Researcher: The target is an acetyltransferase, or possibly one domain of it. Where does the antibody Fv sit?

Modeller: On a surface of strands, helices and loops that mixes charged and hydrophobic side chains. Every structure and binding effect here, however plausible, is computed rather than measured.

Researcher: The target sequence is: MFLQHKGTNELVEILDMATLYDPCQKRVMGRSHAGEEMQEPESYLKFEMAFPSGESLPLCWIDPDYRVREKSGKELTYKG

The starting Fv is: VH: QVQLVQSGAEVKKPGASVKVSCKASGYTFTSHAIHWVRQAPGQGLEWMGYILIRSGLAKYNEKFKGKATMTSDTSASTAYMELSSLRSDDTAVYYCARELRRQLGFAYWGQGTTVTVSS VL: DIVMTQSPSTLSASVGDRVTITCKASQSVNKLLAWYQQKPGKAPKLLISDATKLQSGVPSRFSGSGSGTEFTLTISSLQPDDFATYFCQQGYDLPDTFGQGTKLEIK

Predicted structure:
């Protein structure tokens, strides 16, 4: 899976999908595809990533408390 | 040059509240989180939580739920942390901090705000 | 919560000594461990990210090693400027947690 870094528009290959889906983990290992050489894996902050379409990541990958927020009637959309 | 500048020291009585500010400059404020970390006198560091500036979504350490409220004002490039129902054991230095993007670590820290709660 | 335990709590050493500080995690944090230096009245300063990555402007006498549950910060030849308290920090699982600190004192 590829995600886009919102600050640089860099494409990042996600190396650990289980970590990506776990809201208790704020970082995910990824590899930048910004050049011709293979880049070293780095730990990226999920909340700085988006889908290549520009859509934000699902809140359930970012926020361990997303179910509590839904029940409280607080804002449920992640704009981030 | 990323810079975080915090509001000045506060002296409060038990039961009062306090609101600490953290003004950011040198980067795109809305693209990052601001973390809050406390240090009681002579003690270690405790992570209190973060606020995602763009969304306003805050994640708290369970220890500080109901004590701390994190907010921001994007037009002022400023994050806030309010502490309610102050007790003497809330006496500490409170830091705001920002992480590195591609590596773990708080590379940027405010100078700290000393909050003293005494009767 | 992941508990980070540092040893020793206090360390006395002389200029030129090789100094080692250990940090143990209660469960694996992979390589998501950082080291900080803090001097009295100052904010912490990030020294090492991702267990081993030296930060810009940090002297090369500082190095980090380890992964999983055991981590080491080493100062290869202690200098007068290195008097401080040192903290490790994990950011693998929320909440982020810090070790209790190691105070490095000069003899």

Modeller: HC and LC mark the antibody's heavy and light chain residues, numbered sequentially along each chain; unprefixed residues are the target's. Each candidate is compared with its parent, the best design so far.

Researcher: Would LC Asp93→Arg tighten or loosen the grip on the target?

Modeller: Tighten it, by prediction. This CDR-L3 aspartate sits near Asp22, a like charge. Arginine forms a salt bridge there and packs against Cys24, so turning repulsion into attraction probably explains the gain. This candidate becomes the parent.

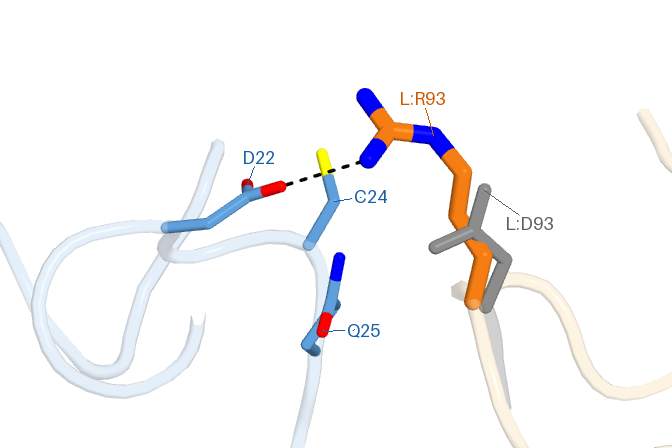
LC Asp93→Arg beside Asp22, Cys24 and Gln25, with the old side chain gray, the new one orange and target residues blue. Throughout, dashed lines are the polar contacts of just the one model drawn; only those that persist from model to model count as bonds in the text.

Researcher: Is LC Leu94→Ala worth synthesizing for tighter binding?

Modeller: No, it is predicted to bind far worse. The leucine rests against Cys24 and Pro64 while its backbone hydrogen-bonds to that of Cys24. Alanine yields no reliable pose, suggesting that the larger side chain helps seat the loop.

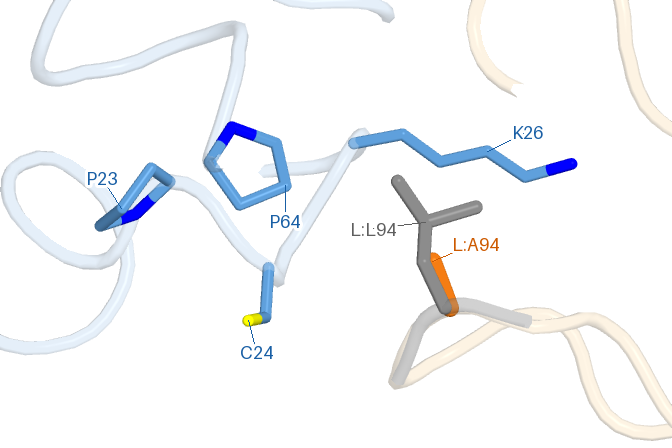
LC Leu94→Ala with Pro23, Cys24, Lys26 and Pro64.

Researcher: What is your best estimate for LC Leu94→Ile?

Modeller: It weakens predicted binding. Isoleucine keeps the Cys24 contacts but packs against Lys26 instead of Pro64, and HC Leu57 loses Asp63. Shape seems to matter here as well as hydrophobicity, so leucine stays.

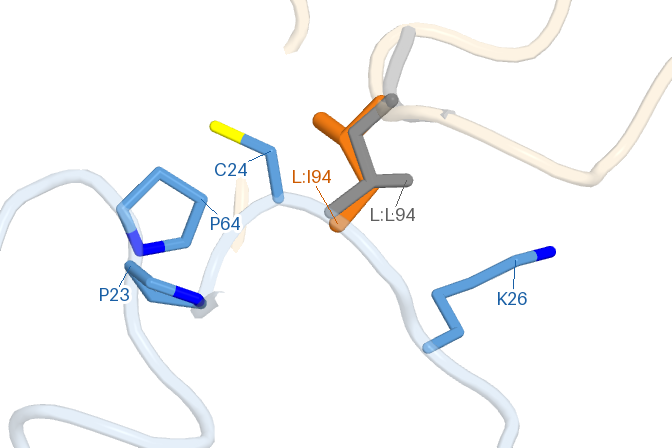
LC Leu94→Ile among Pro23, Cys24, Lys26 and Pro64.

Researcher: Does LC Leu32→Trp lose or gain affinity?

Modeller: It loses predicted affinity. The CDR-L1 leucine only grazes Arg27 and Ser43, whereas tryptophan lies against Met29 and Ser43. Meanwhile, Glu48 gains a salt bridge to HC Arg102 and loses packing with HC Arg101. The bulky ring may disturb CDR-H3, though the contacts give no clear cause.

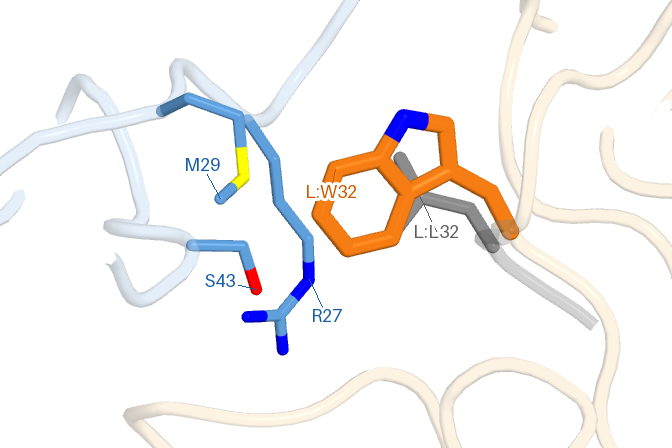
LC Leu32→Trp with Arg27, Met29 and Ser43.

Researcher: Would LC Tyr92→Leu tighten or loosen the hold?

Modeller: Loosen it, as modelled. Both side chains meet Gln25, but LC Leu94 loses its packing against Cys24 and HC Leu57 loses Asp63. The flat ring may support CDR-L3 better than a branched chain does.

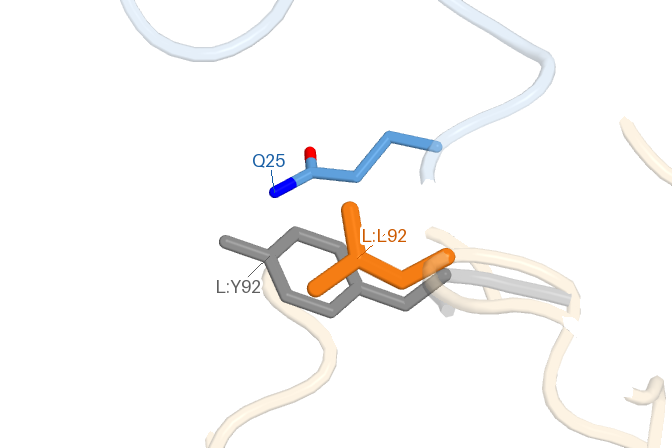
LC Tyr92→Leu beside Gln25.

Researcher: Is a candidate with HC Leu100→Tyr, HC Arg101→Asp and HC Leu104→Asp worth making?

Modeller: No, expect far worse binding, with no dependable pose. In the parent's CDR-H3, the backbones of HC Leu100 and HC Arg101 hydrogen-bond to Arg27, and HC Leu104 makes only glancing contact. HC Arg101 also pairs with Glu48, which aspartate could repel, but no single mutation can be blamed.

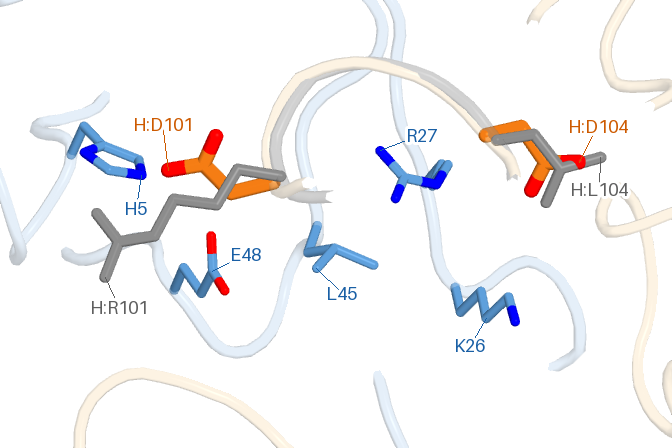
HC Arg101→Asp and HC Leu104→Asp with His5, Lys26, Arg27 and Glu48.

Researcher: Do HC His32→Tyr, HC Arg54→His and HC Leu57→Asp together strengthen, weaken or preserve binding?

Modeller: They weaken it, by this prediction. HC Tyr32 stays marginal, like the histidine, and HC His54 keeps the Gly80 contact while adding a hydrogen bond to the Lys79 backbone. HC Asp57 trades packing against Asp63 and Arg69 for a salt bridge to Arg69. The new polar contacts may not repay the cost of shedding water.

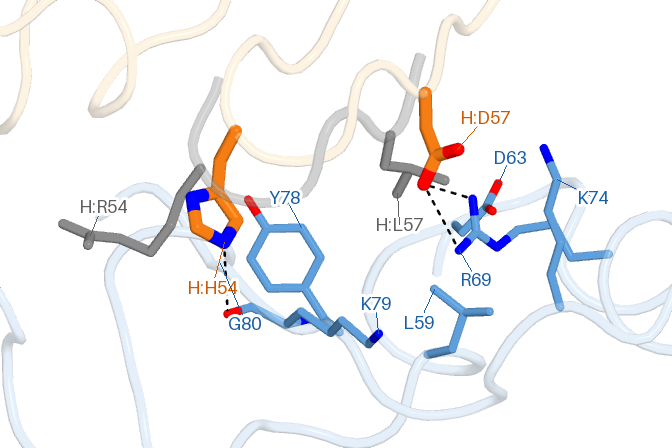
HC Leu57→Asp and HC Arg54→His with Asp63, Arg69, Lys79 and Gly80.

Researcher: Does combining HC Ala33→Glu with HC Gln103→Ser lose or gain affinity?

Modeller: It gains computed affinity, and both mutations join the parent. HC Glu33 keeps alanine's contact with Phe47, although it brings a like charge near Glu48. HC Ser103 keeps the backbone hydrogen bond to Arg27. Elsewhere, HC Leu104 now packs against Arg27 and LC Asp50 hydrogen-bonds to Ser43. The benefit may therefore be indirect, and neither mutation can take sole credit.

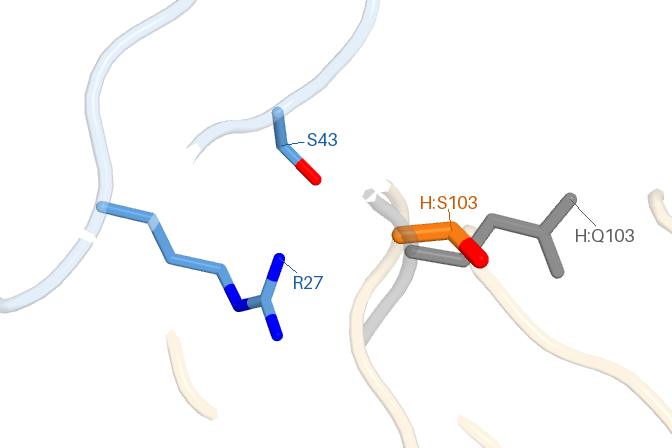
HC Gln103→Ser with Arg27 and Ser43.

Researcher: Would HC Arg102→Lys, LC Tyr92→Phe and LC Asp96→Gly tighten or loosen the grip?

Modeller: Loosen it greatly, by prediction, leaving no trustworthy pose. HC Arg102 bridges Glu10 and Glu42 and hydrogen-bonds to Tyr44, a network that lysine's single amine would struggle to reproduce. LC Tyr92 hydrogen-bonds to Gln25, and LC Asp96 pairs with Lys26. Each mutation removes or alters a polar group, so any could contribute.

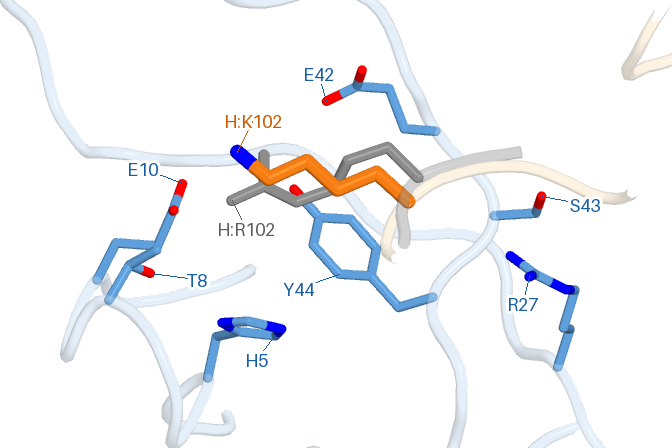
HC Arg102→Lys, laid onto the parent's pose, with Glu10, Glu42, Ser43 and Tyr44.

Researcher: Is HC Leu52→Ile with HC Arg54→Asn and HC Lys59→Phe worth synthesizing?

Modeller: Yes, likely, since predicted binding improves. In CDR-H2, HC Ile52 keeps Phe47 but gives up Tyr78, and HC Asn54 loses Gly80 and only brushes Lys79. HC Phe59 lies against Pro64 and Asp65, surrendering lysine's salt bridge to Asp65, while LC Leu94 picks up packing with Lys26 and Pro64. A snugger fit around Pro64 might outweigh the losses, but the mutations are not separated. All three are carried forward.

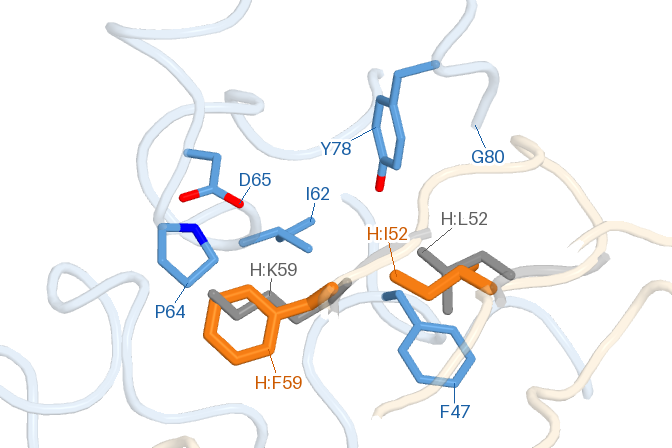
HC Lys59→Phe and HC Leu52→Ile with Phe47, Pro64, Asp65 and Tyr78.

Researcher: What is your estimate for HC Leu57→Glu, HC Glu99→Tyr and LC Gly91→Glu?

Modeller: Modelled binding weakens sharply, and no convincing pose emerges. HC Glu99 pairs with Lys26 and Arg27, which neutral tyrosine cannot do. HC Leu57 packs against Asp63 and Arg69, and LC Gly91, just touching Lys26, may lack room for a side chain. The lost salt bridges are a plausible cause among several.

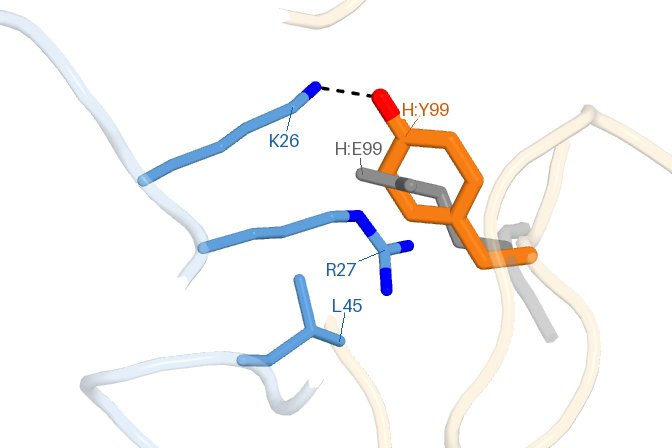
HC Glu99→Tyr with Lys26, Arg27 and Leu45.

Researcher: Does HC His32→Lys plus HC Ser103→Asn lose or gain affinity against the parent?

Modeller: It is predicted to lose affinity. HC Lys32 turns a faint contact into a salt bridge with Glu48, and HC Asn103 adds hydrogen bonds to Glu42 and the Ser43 backbone. However, HC Arg101 loses its bridge to Glu48, and HC Arg102 its hydrogen bonds to Ser43 and Tyr44. The newcomers seem to compete with established partners.

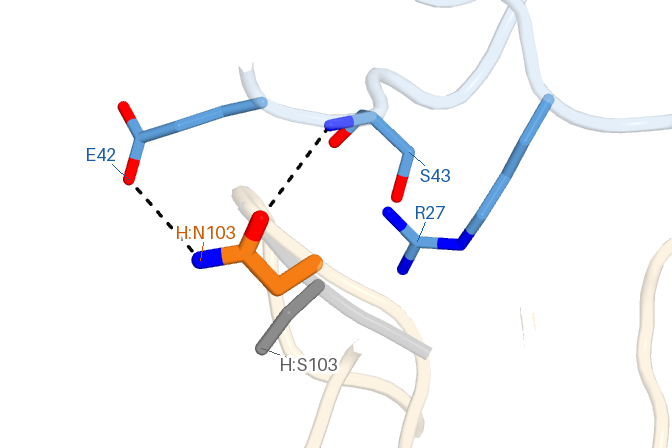
HC Ser103→Asn with Arg27, Glu42 and Ser43.

Researcher: Would HC Leu104→Asn tighten or loosen the grip?

Modeller: Likely neither, by prediction. Leucine's packing against Arg27 fades to a light touch with asparagine, while LC Leu32 gains contact with Ser43. That packing appears dispensable or compensated. The parent stays.

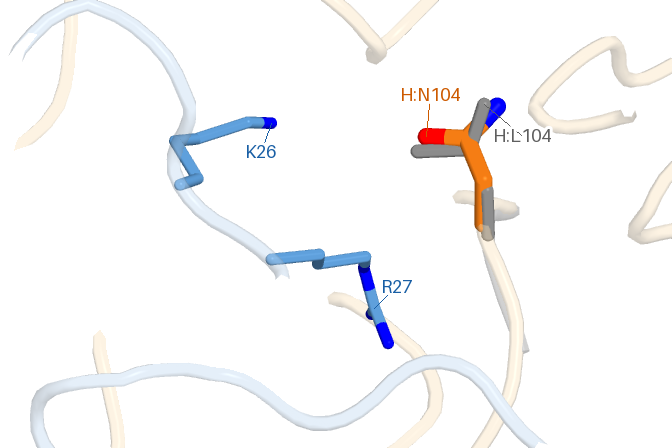
HC Leu104→Asn beside Lys26 and Arg27.

Researcher: Is HC Leu57→Ile worth making for tighter binding?

Modeller: Probably not; computed binding looks unchanged. Isoleucine keeps Asp63 and exchanges Arg69 for Leu59, while HC Ser55 loses Tyr78 and HC Phe59 loses Asp65. Either aliphatic shape seems acceptable here, and leucine is retained.

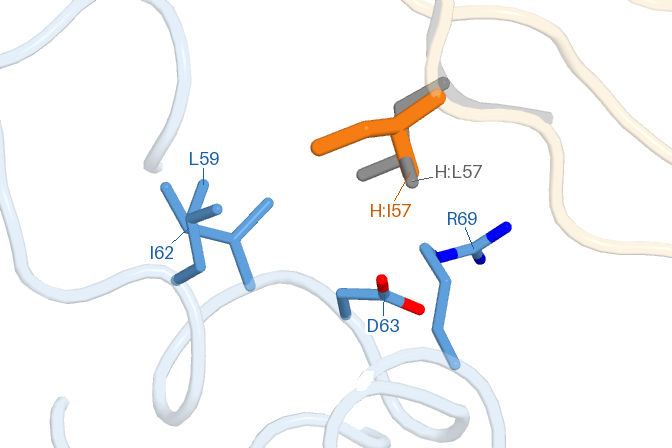
HC Leu57→Ile with Leu59, Ile62, Asp63 and Arg69.

Researcher: Do HC Glu33→Asp, HC Phe59→Asp and LC Gly91→His strengthen, weaken or preserve binding?

Modeller: They are expected to weaken it greatly, and the pose becomes uncertain. Shortening HC Glu33 could cost its Phe47 contact, HC Asp59 would put an acid where the ring meets Pro64 and Asp65, and LC His91 adds bulk near Lys26. Their separate effects are unknown.

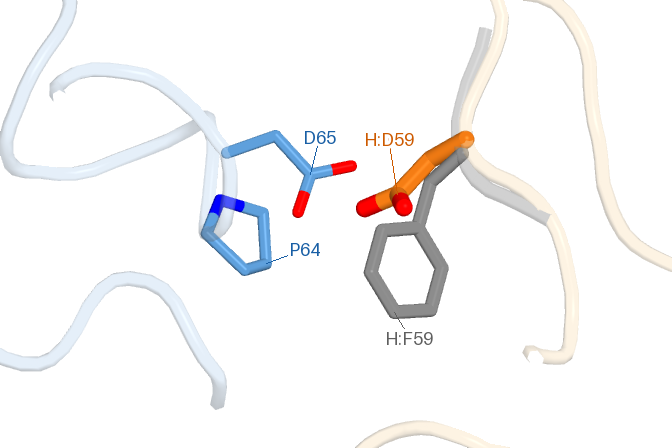
HC Phe59→Asp, laid onto the parent's pose, with Pro64 and Asp65.

Researcher: Does HC Ser31→Tyr with HC Glu99→Asp lose or gain affinity?

Modeller: Neither gain nor loss is predicted. The shorter HC Asp99 keeps the salt bridge to Arg27 but loses Lys26 and Leu45. HC Tyr31 reaches Gly7, whereas serine only skims Phe47 and Glu48, and HC Arg101 gains hydrogen bonds to His5 and the Lys6 backbone. Gains and losses may cancel, and the parent stands.

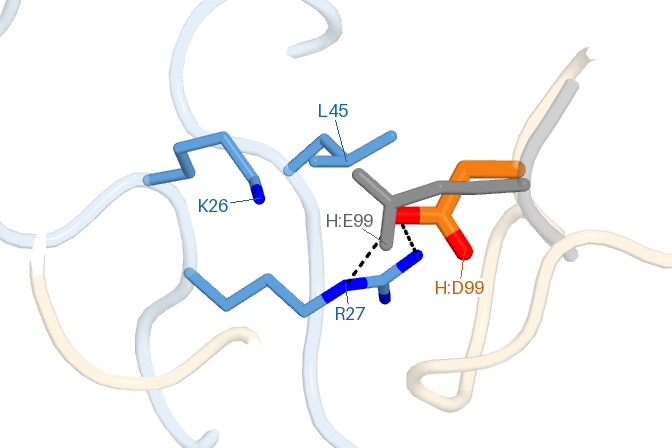
HC Glu99→Asp with Lys26, Arg27 and Leu45.

Researcher: Would HC His32→Ile and LC Lys53→Phe tighten or loosen the hold?

Modeller: Neither, as modelled. HC Ile32 packs against Leu45, where histidine only grazes Phe47 and Glu48. LC Lys53 lies at the fringe near Pro41 and Glu42, and phenylalanine finds no lasting contact. HC Glu33 no longer sits close to Glu48, but HC Arg101 loses His5. The contacts do not show why this nets no gain, and neither mutation is kept.

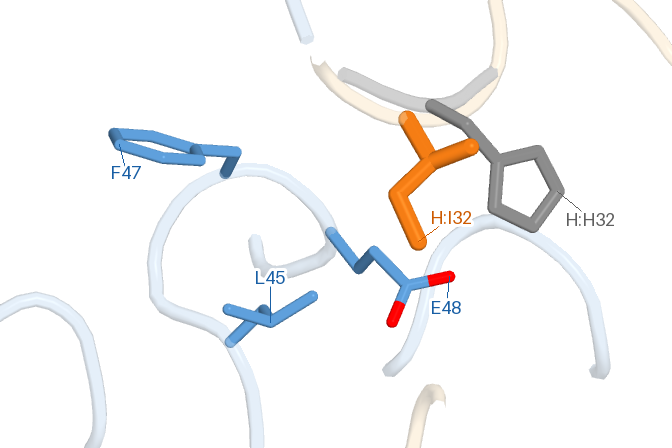
HC His32→Ile with Leu45, Phe47 and Glu48.

Researcher: Which design is best overall?

Modeller: The one carrying LC Asp93→Arg, HC Ala33→Glu, HC Gln103→Ser, HC Leu52→Ile, HC Arg54→Asn and HC Lys59→Phe. It is predicted to bind far better than the start, with a confidently modelled interface.

Its sequence is: VH: QVQLVQSGAEVKKPGASVKVSCKASGYTFTSHEIHWVRQAPGQGLEWMGYIIINSGLAFYNEKFKGKATMTSDTSASTAYMELSSLRSDDTAVYYCARELRRSLGFAYWGQGTTVTVSS VL: DIVMTQSPSTLSASVGDRVTITCKASQSVNKLLAWYQQKPGKAPKLLISDATKLQSGVPSRFSGSGSGTEFTLTISSLQPDDFATYFCQQGYRLPDTFGQGTKLEIK

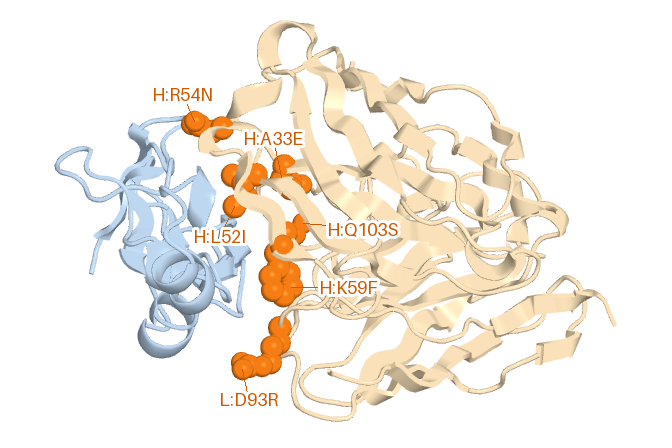
The final complex, with the target pale blue, the binder pale orange and side chains that differ from the start as orange spheres.

Researcher: What does this target want from a binder?

Modeller: The predictions favor matched charges along CDR-H3: an acid at HC position 99 facing Lys26 and Arg27, HC Arg101 facing Glu48, and HC Arg102 facing Glu10 and Glu42, with the loop's backbone holding Arg27. In CDR-L3, they favor LC Tyr92 at Gln25, a positive LC Arg93 at Asp22, and LC Leu94 against Cys24 and Pro64, alongside the salt bridge from LC Asp96 to Lys26.

In CDR-H2, they favor aliphatic side chains at HC positions 52 and 57 and a ring at HC position 59, though that evidence comes mostly from combined mutations. HC position 104 tolerates a neutral polar residue.

They argue against shrinking or reshaping LC Leu94, leucine at LC position 92, and tryptophan at LC position 32. Less directly, they disfavor stripping the central charges, putting acids at HC positions 57 and 59, enlarging LC Gly91, and adding contacts that take partners from the CDR-H3 arginines.